# Shaping a nanobody against a YybH family protein

The target was a YybH family protein from Azovibrio restrictus.

Target sequence: MNPPAPPLFATPEDAESAFYDAIAKGDLEALMAVWSEDEEVICTHPTGQQLQGLAAIRESWRQVLATTRLQINGNRIAQWQGMLLSVHQIVEHLQVGEEITGPLQATNVFTRGPHGWRLVCRHSSAAAEPTVSEGEHRVLH

Starting nanobody, numbered sequentially along the chain: QVQLVESGGGLVQAEGSLRLSCLVSGDVPGFLSIGWYRQAPGKQREFVARIDFRDRIEYADSVRGRFTISKDNSKKTLYLQMGSLQPEDTAVYYCRLLLMPVYWGQGTQVTVSS

This is the structural model for those sequences.
Amino acid sequence: MNPPAPPLFATPEDAESAFYDAIAKGDLEALMAVWSEDEEVICTHPTGQQLQGLAAIRESWRQVLATTRLQINGNRIAQWQGMLLSVHQIVEHLQVGEEITGPLQATNVFTRGPHGWRLVCRHSSAAAEPTVSEGEHRVLH
Amino acid sequence: QVQLVESGGGLVQAEGSLRLSCLVSGDVPGFLSIGWYRQAPGKQREFVARIDFRDRIEYADSVRGRFTISKDNSKKTLYLQMGSLQPEDTAVYYCRLLLMPVYWGQGTQVTVSS
Repeated sequence: MNPPAPPLFATPEDAESAFYDAIAKGDLEALMAVWSEDEEVICTHPTGQQLQGLAAIRESWRQVLATTRLQINGNRIAQWQGMLLSVHQIVEHLQVGEEITGPLQATNVFTRGPHGWRLVCRHSSAAAEPTVSEGEHRVLH
Repeated sequence: QVQLVESGGGLVQAEGSLRLSCLVSGDVPGFLSIGWYRQAPGKQREFVARIDFRDRIEYADSVRGRFTISKDNSKKTLYLQMGSLQPEDTAVYYCRLLLMPVYWGQGTQVTVSS
């Protein structure tokens, strides 16, 4: 029996969508396939727990997916993209059953490799509400 | 090791009051929400009240105005003050912590006699 081919993520947005979709499905193998196997990887949960390496990331997400029906609804508010690197700033709301909590801040970092784009770093924070610039509505004299 | 231990349950007559406590032990530097759920015999576990990481409070409609959730961070304790208790409030009450993953306590029985 042959292992399935690694998924191809042609854009960092495809890899990011796959990340959130895998969480919503509770699909640990699909989730881990988004992470790079060729780079050092780090995931920091919004509560401050930092996970280094695929094994730590897998075990943490296994526990999360086993104990919750989790959906993360994210809105990308900034993106810096080069040829081989993409950095995304996301505002997230977590849905756990009927509970919705947030907003949370996340930074997702993707690199381009042999099978397309892969997640190398995710940092999520339960920080204060984002500061919104008021320049769009202010009149300066 | 995060652990949640509920206490304060018991038998009370209708219209009575109880105060439940949930002691949170272990290294919990932060949480996304903490709250109370309950499960009556033969029913699904249902939401009662929660406090999120911004101290916003939500209640189930069935308990709004009768129950008050609060916390004391220095004691690492979550409280549920239950007033005007009715037989329909009879259930095992569980403390729940959303820390990624979710943690549950073992529960404390509340029985409201008519």

All structures and binding changes were computed predictions, and none was checked by measurement.

## CDR2 and the contacts around target Glu99

F53L/R54L weakened predicted binding relative to the starting design, the first incumbent. In the binder's CDR2, Phe53 had rested against target Gly102, Leu104 and Ala126, while Arg54 hydrogen-bonded to the backbone of two target loops, at Gly102, Pro103, Ala127 and Ala128. Leucine offers neither a ring nor side-chain hydrogen bonds, and the variant could not be placed reliably.

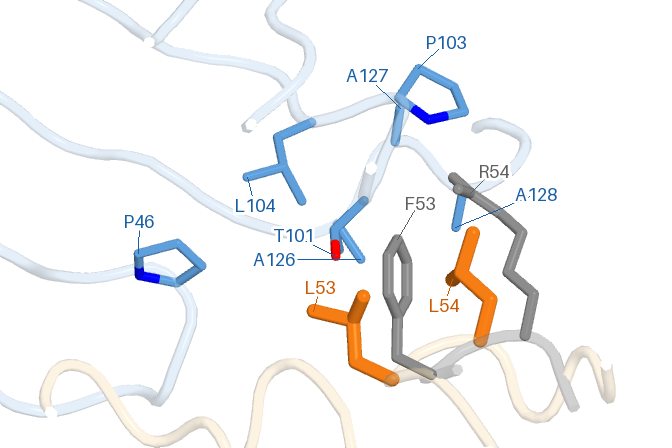
F53L/R54L near target Pro103, Leu104 and Ala126, with old side chains gray, new ones orange and target residues blue. Throughout, dashed lines are the polar contacts of just the one model drawn; the text follows the consensus of the predictions, so the two can differ.

For the binder carrying R54L alone, predicted association was strongly disfavored relative to the incumbent. Again no dependable complex emerged. Arginine suits exposed loop carbonyls, so losing its hydrogen bonds plausibly contributed in this pose.

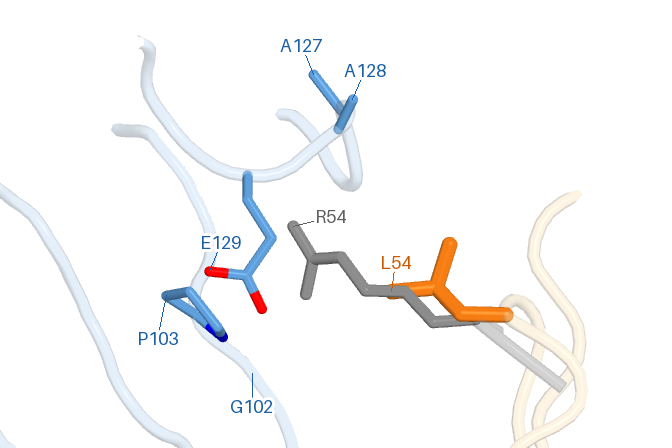
R54L laid onto the earlier design's pose, beside target Gly102, Pro103 and Ala127 to Glu129.

S33E/R96Y deserved a look because it severely impaired modelled binding. Binder Ser33 in CDR1 had hydrogen-bonded to target Glu99, and Arg96 in CDR3 had formed a salt bridge with it. The swaps removed a positive partner and introduced a potentially repulsive negative charge, though no trustworthy structure was available to separate their effects.

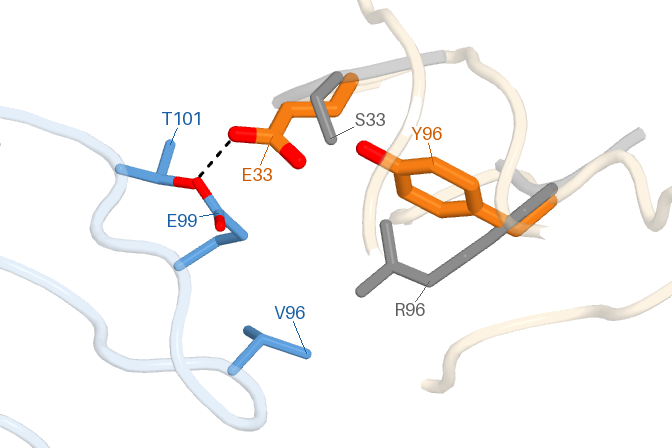
S33E/R96Y with target Val96, Glu99 and Thr101.

With F53Q/R56Y, computed binding deteriorated against the incumbent. Besides removing the Phe53 ring, this replaced CDR2's Arg56, which had bonded to the target's Gly102 backbone and paired with its Glu129. The new arrangement was uncertain, and neither swap could be blamed individually.

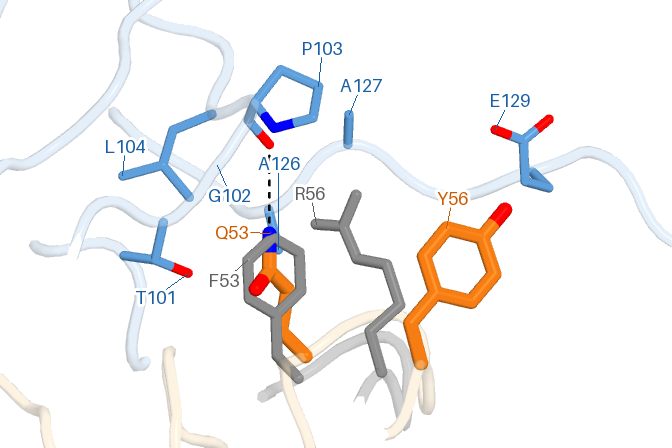
F53Q/R56Y with target Gly102, Leu104, Ala126 and Glu129.

## The target's Thr47 loop and Val64 helix

For the binder carrying G30R/P101V, predicted association was favored, and it became the incumbent. In CDR1, Gly30 had only grazed target Thr47, whereas Arg30 lay against it. In CDR3, Val101 kept proline's contacts with target Gln63 and Val64 but lost Thr67. Binder Pro29 also gained contact with target Thr47, and binder Met100 with target His45. Fuller packing along this loop may explain the gain, which belonged to the pair of swaps.

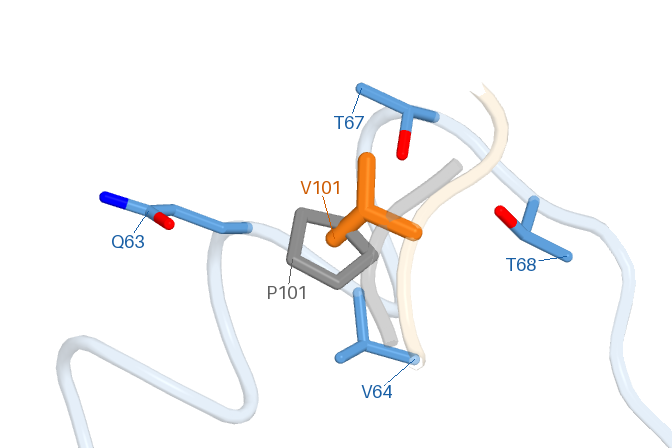
P101V with target Gln63, Val64, Thr67 and Thr68.

## The target's Gly102 loop and the CDR3 contacts

F53N merited attention because it impaired predicted binding. Binder Asn53 made a hydrogen bond to target Thr101 but gave up the ring's packing against Gly102, Leu104 and Ala126. In this pose, the polar contact apparently did not repay the lost hydrophobic surface.

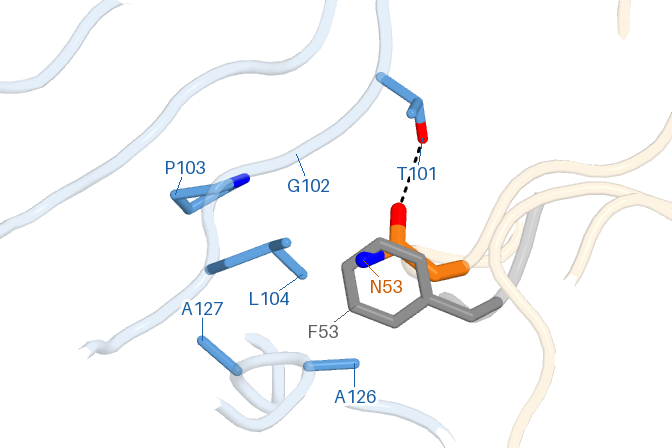
F53N with target Thr101, Gly102, Leu104 and Ala126.

With R54I, modelled binding fell below the incumbent's. Binder Arg54 had by now centered on target Pro103, lying against it and bonding to its backbone. Isoleucine merely brushed target Glu136, so a hydrophobic side chain again seemed a poor substitute.

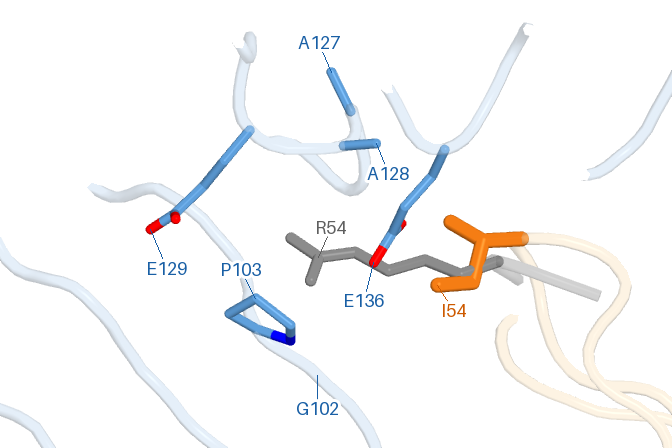
R54I with target Pro103, Glu129 and Glu136.

For the binder carrying V101T, computed association was about level with the incumbent, and Val101 stayed. Threonine kept the contact with target Val64 and lost Gln63. Its similar branched shape probably sufficed against this helix.

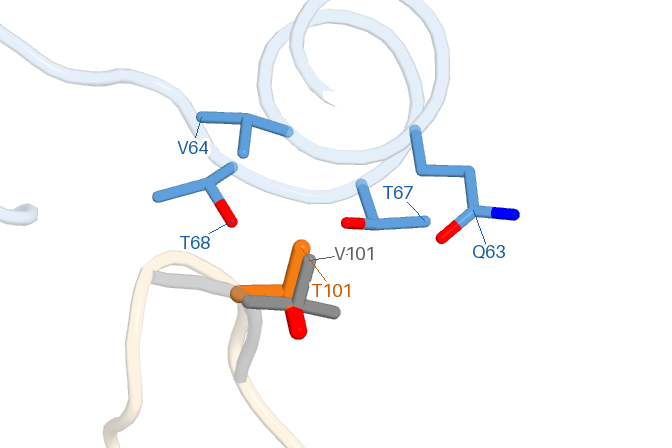
V101T with target Gln63, Val64, Thr67 and Thr68.

R56T was of interest because it left predicted binding essentially unchanged, and it was not kept. Binder Arg56 had retained only its hydrogen bond to the target's Gly102 backbone, and threonine made no lasting contact. That bond therefore appeared dispensable.

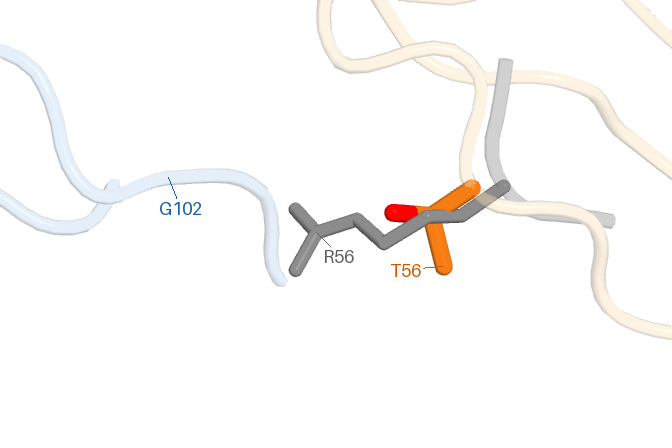
R56T with target Gly102.

With F53L/R96I, expected binding deteriorated sharply, and no reliable placement was found. The binder lost both the ring against target Leu104 and Ala126 and the Arg96 salt bridge to target Glu99. Both variants replacing Arg96 had now fared very badly, which suggested that its charge mattered, although it was never changed alone.

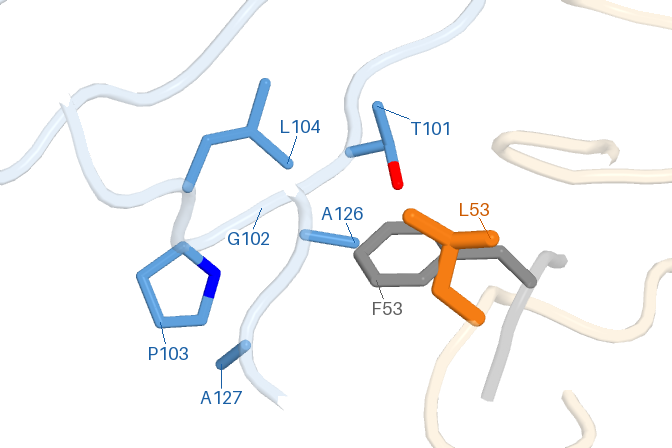
F53L with target Gly102, Leu104 and Ala126.

## CDR1 at position 29

For the binder carrying P29F, predicted association was favored over the incumbent, and the swap was carried forward. Pro29 had leaned on target Thr47, yet Phe29 had no persistent target contact. Instead the pose shifted. Binder Val28 reached target Ala126, and binder Phe31 settled against target Gly102 with a hydrogen bond between their backbones.

In exchange, binder Arg30 left target Thr47, binder Leu32 left target Pro46, and binder Arg50 lost its salt bridge to target Glu99. Removing proline's backbone constraint may have let CDR1 seat differently.

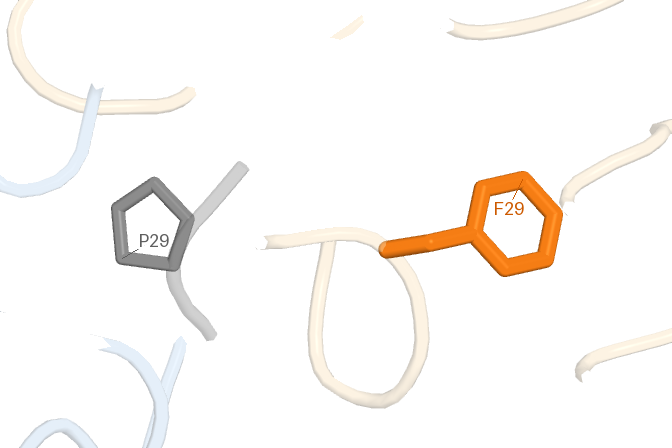
P29F with the old binder laid onto the new pose and no target residue close enough to draw.

## Binder Met100 and Arg54

M100R was worth examining because it greatly impaired modelled binding. CDR3's Met100 had nestled among target His45, Pro46, Trp61 and Val64, with its backbone bonded to Thr68. This largely nonpolar site suits a flexible hydrophobic chain and probably could not accommodate a charge, though the variant's placement was unresolved.

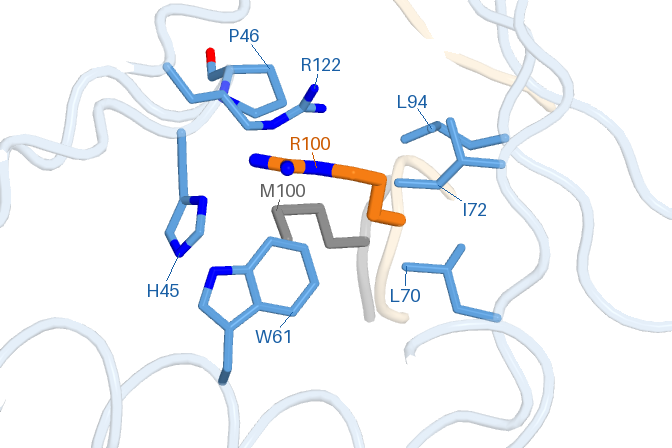
M100R laid onto the earlier design's pose, among target His45, Pro46, Trp61 and Leu94.

With R54S, predicted binding dropped steeply. Binder Arg54 no longer had a stable target contact, and serine only skimmed target Glu129, so direct contacts did not explain the loss. Elsewhere, binder Phe31 exchanged its bond and packing at target Gly102 for contact with Ala127, and binder Val28 moved from target Ala126 to Thr47, suggesting an indirect effect on CDR1.

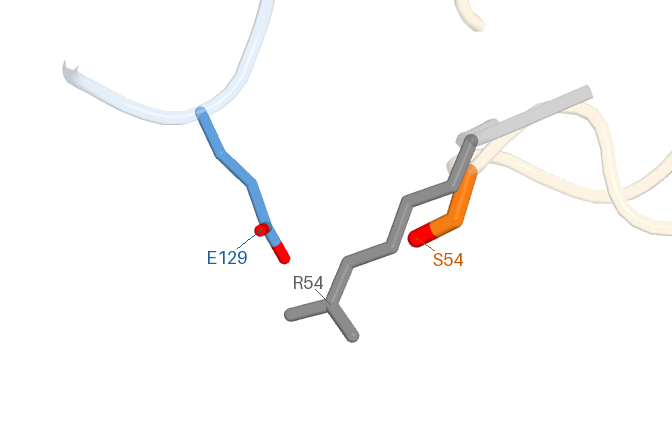
R54S near target Glu129, with the old binder laid onto the new pose.

For the binder carrying R54L in this background, computed association was again disfavored. Neither side chain engaged the target steadily, but binder Phe31 lost its packing against target Gly102 and Pro103 as binder Phe53 moved onto Gly102. Arg54 may have helped position the neighboring loops.

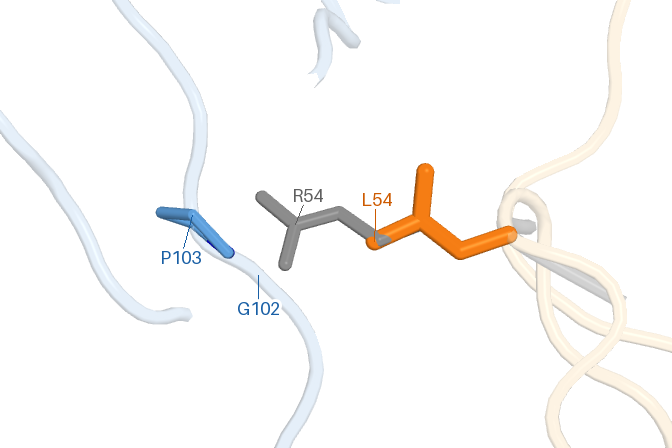
R54L near target Gly102 and Pro103, with the old binder laid onto the new pose.

## Along the target's Glu99 to Thr101 strand

L32H deserved a look because it weakened predicted binding. CDR1's Leu32 had scarcely reached target Thr101, whereas histidine lay against Gly102 and Ala126, and the binder's Arg50 salt bridge returned. However, binder Phe31 lost its hold on target Gly102, and binder Ser33 its bond to target Glu99. Those interactions seemingly outweighed the new ones.

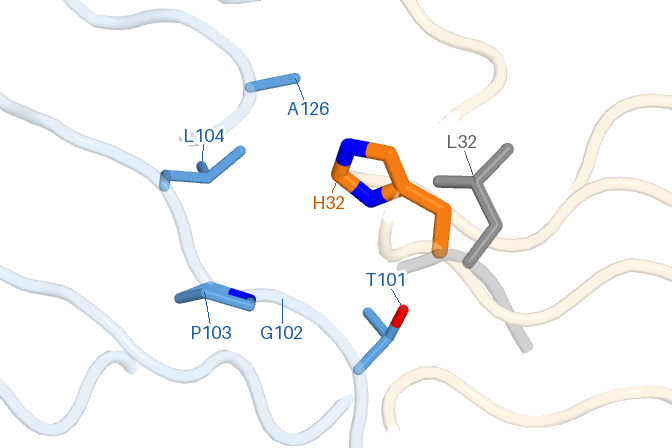
L32H with target Thr101, Gly102 and Ala126.

With S33G, modelled binding deteriorated. Binder Ser33 had hydrogen-bonded to target Glu99 and, through its backbone, to Thr101. Glycine kept only a glancing contact with Thr101, and binder Phe31 again came off target Gly102. Both the missing hydroxyl and a looser backbone could have contributed.

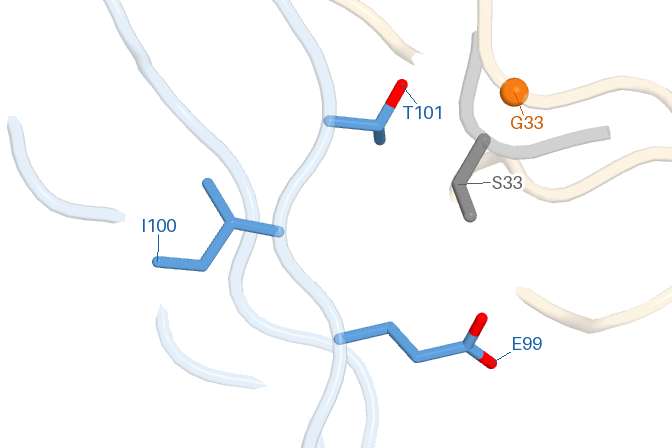
S33G with target Glu99, Ile100 and Thr101.

For the binder carrying F53N in this background, predicted association was favored, making it the incumbent. Phe53 had by now moved against target His93, Ile100 and Thr101. Asparagine kept the Ile100 and Thr101 contacts and added a hydrogen bond to the Gly102 backbone. Binder Arg50 regained target Glu99, although binder Ser33 lost its backbone bond to target Thr101. The same swap had lost before P29F, so the shifted pose probably let the amide bond while sacrificing less packing.

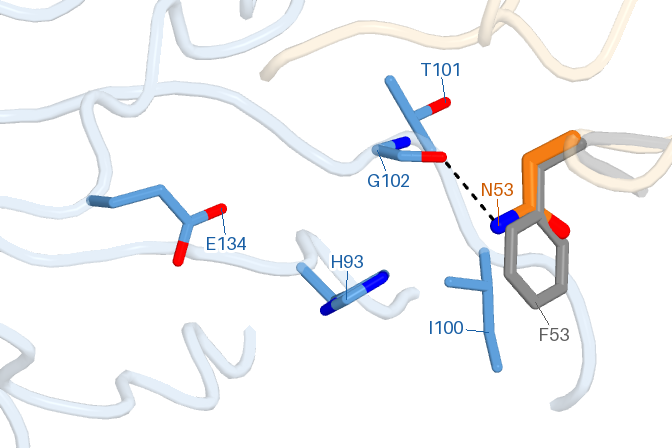
F53N with target His93, Ile100, Thr101 and Gly102.

R50K/Y103S merited attention because it severely impaired computed binding. CDR2's Arg50 had paired with target Glu99, while CDR3's Tyr103 hardly met target Thr47. Lysine keeps the charge without arginine's hydrogen-bonding geometry, and tyrosine may have supported CDR3. With no dependable complex and neither swap tried alone, the cause remained open.

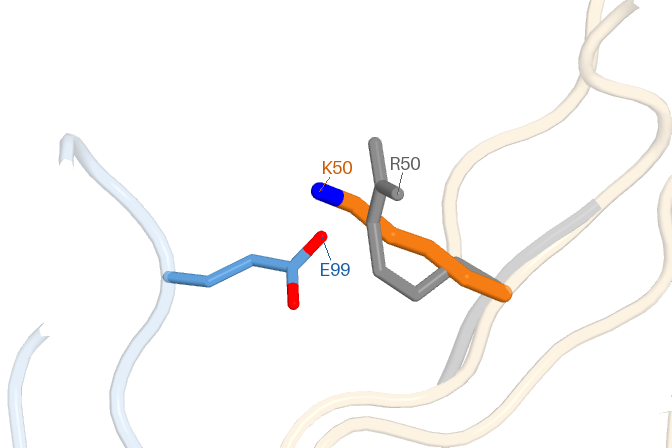
R50K laid onto the earlier design's pose, beside target Glu99.

## The whole interface

The best design carried P29F/G30R/F53N/P101V. It was predicted to bind far better than the start, with a confidently modelled interface.

Final sequence: QVQLVESGGGLVQAEGSLRLSCLVSGDVFRFLSIGWYRQAPGKQREFVARIDNRDRIEYADSVRGRFTISKDNSKKTLYLQMGSLQPEDTAVYYCRLLLMVVYWGQGTQVTVSS

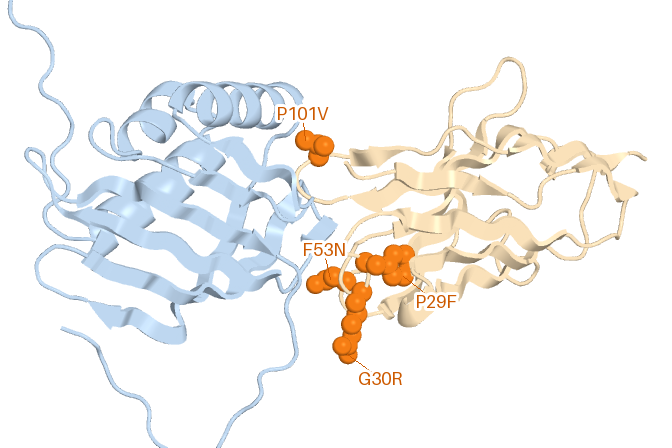
The final complex, with the target pale blue, the binder pale orange and side chains differing from the start as orange spheres.

The predictions favored a binder that surrounded target Glu99 with a small hydrogen-bond donor at Ser33 and positive charges at Arg50 and Arg96. They also favored a hydrophobic CDR3, with Met100 among target His45, Pro46, Trp61 and Val64, flanked by Leu98 on target Val96 and Leu99 on target Pro46. Valine or threonine served at binder position 101. The target's Gly102 backbone was best met by the binder's Phe31 backbone and Asn53, the latter preferred only once Phe29 had shifted the pose.

They disfavored arginine at binder position 100, glycine at 33, histidine at 32 and paired swaps that disturbed the partners of target Glu99. Every replacement tried for binder Arg54 also lost, even when it lacked a steady contact, so the predictions favored keeping it and judging each swap in the current pose.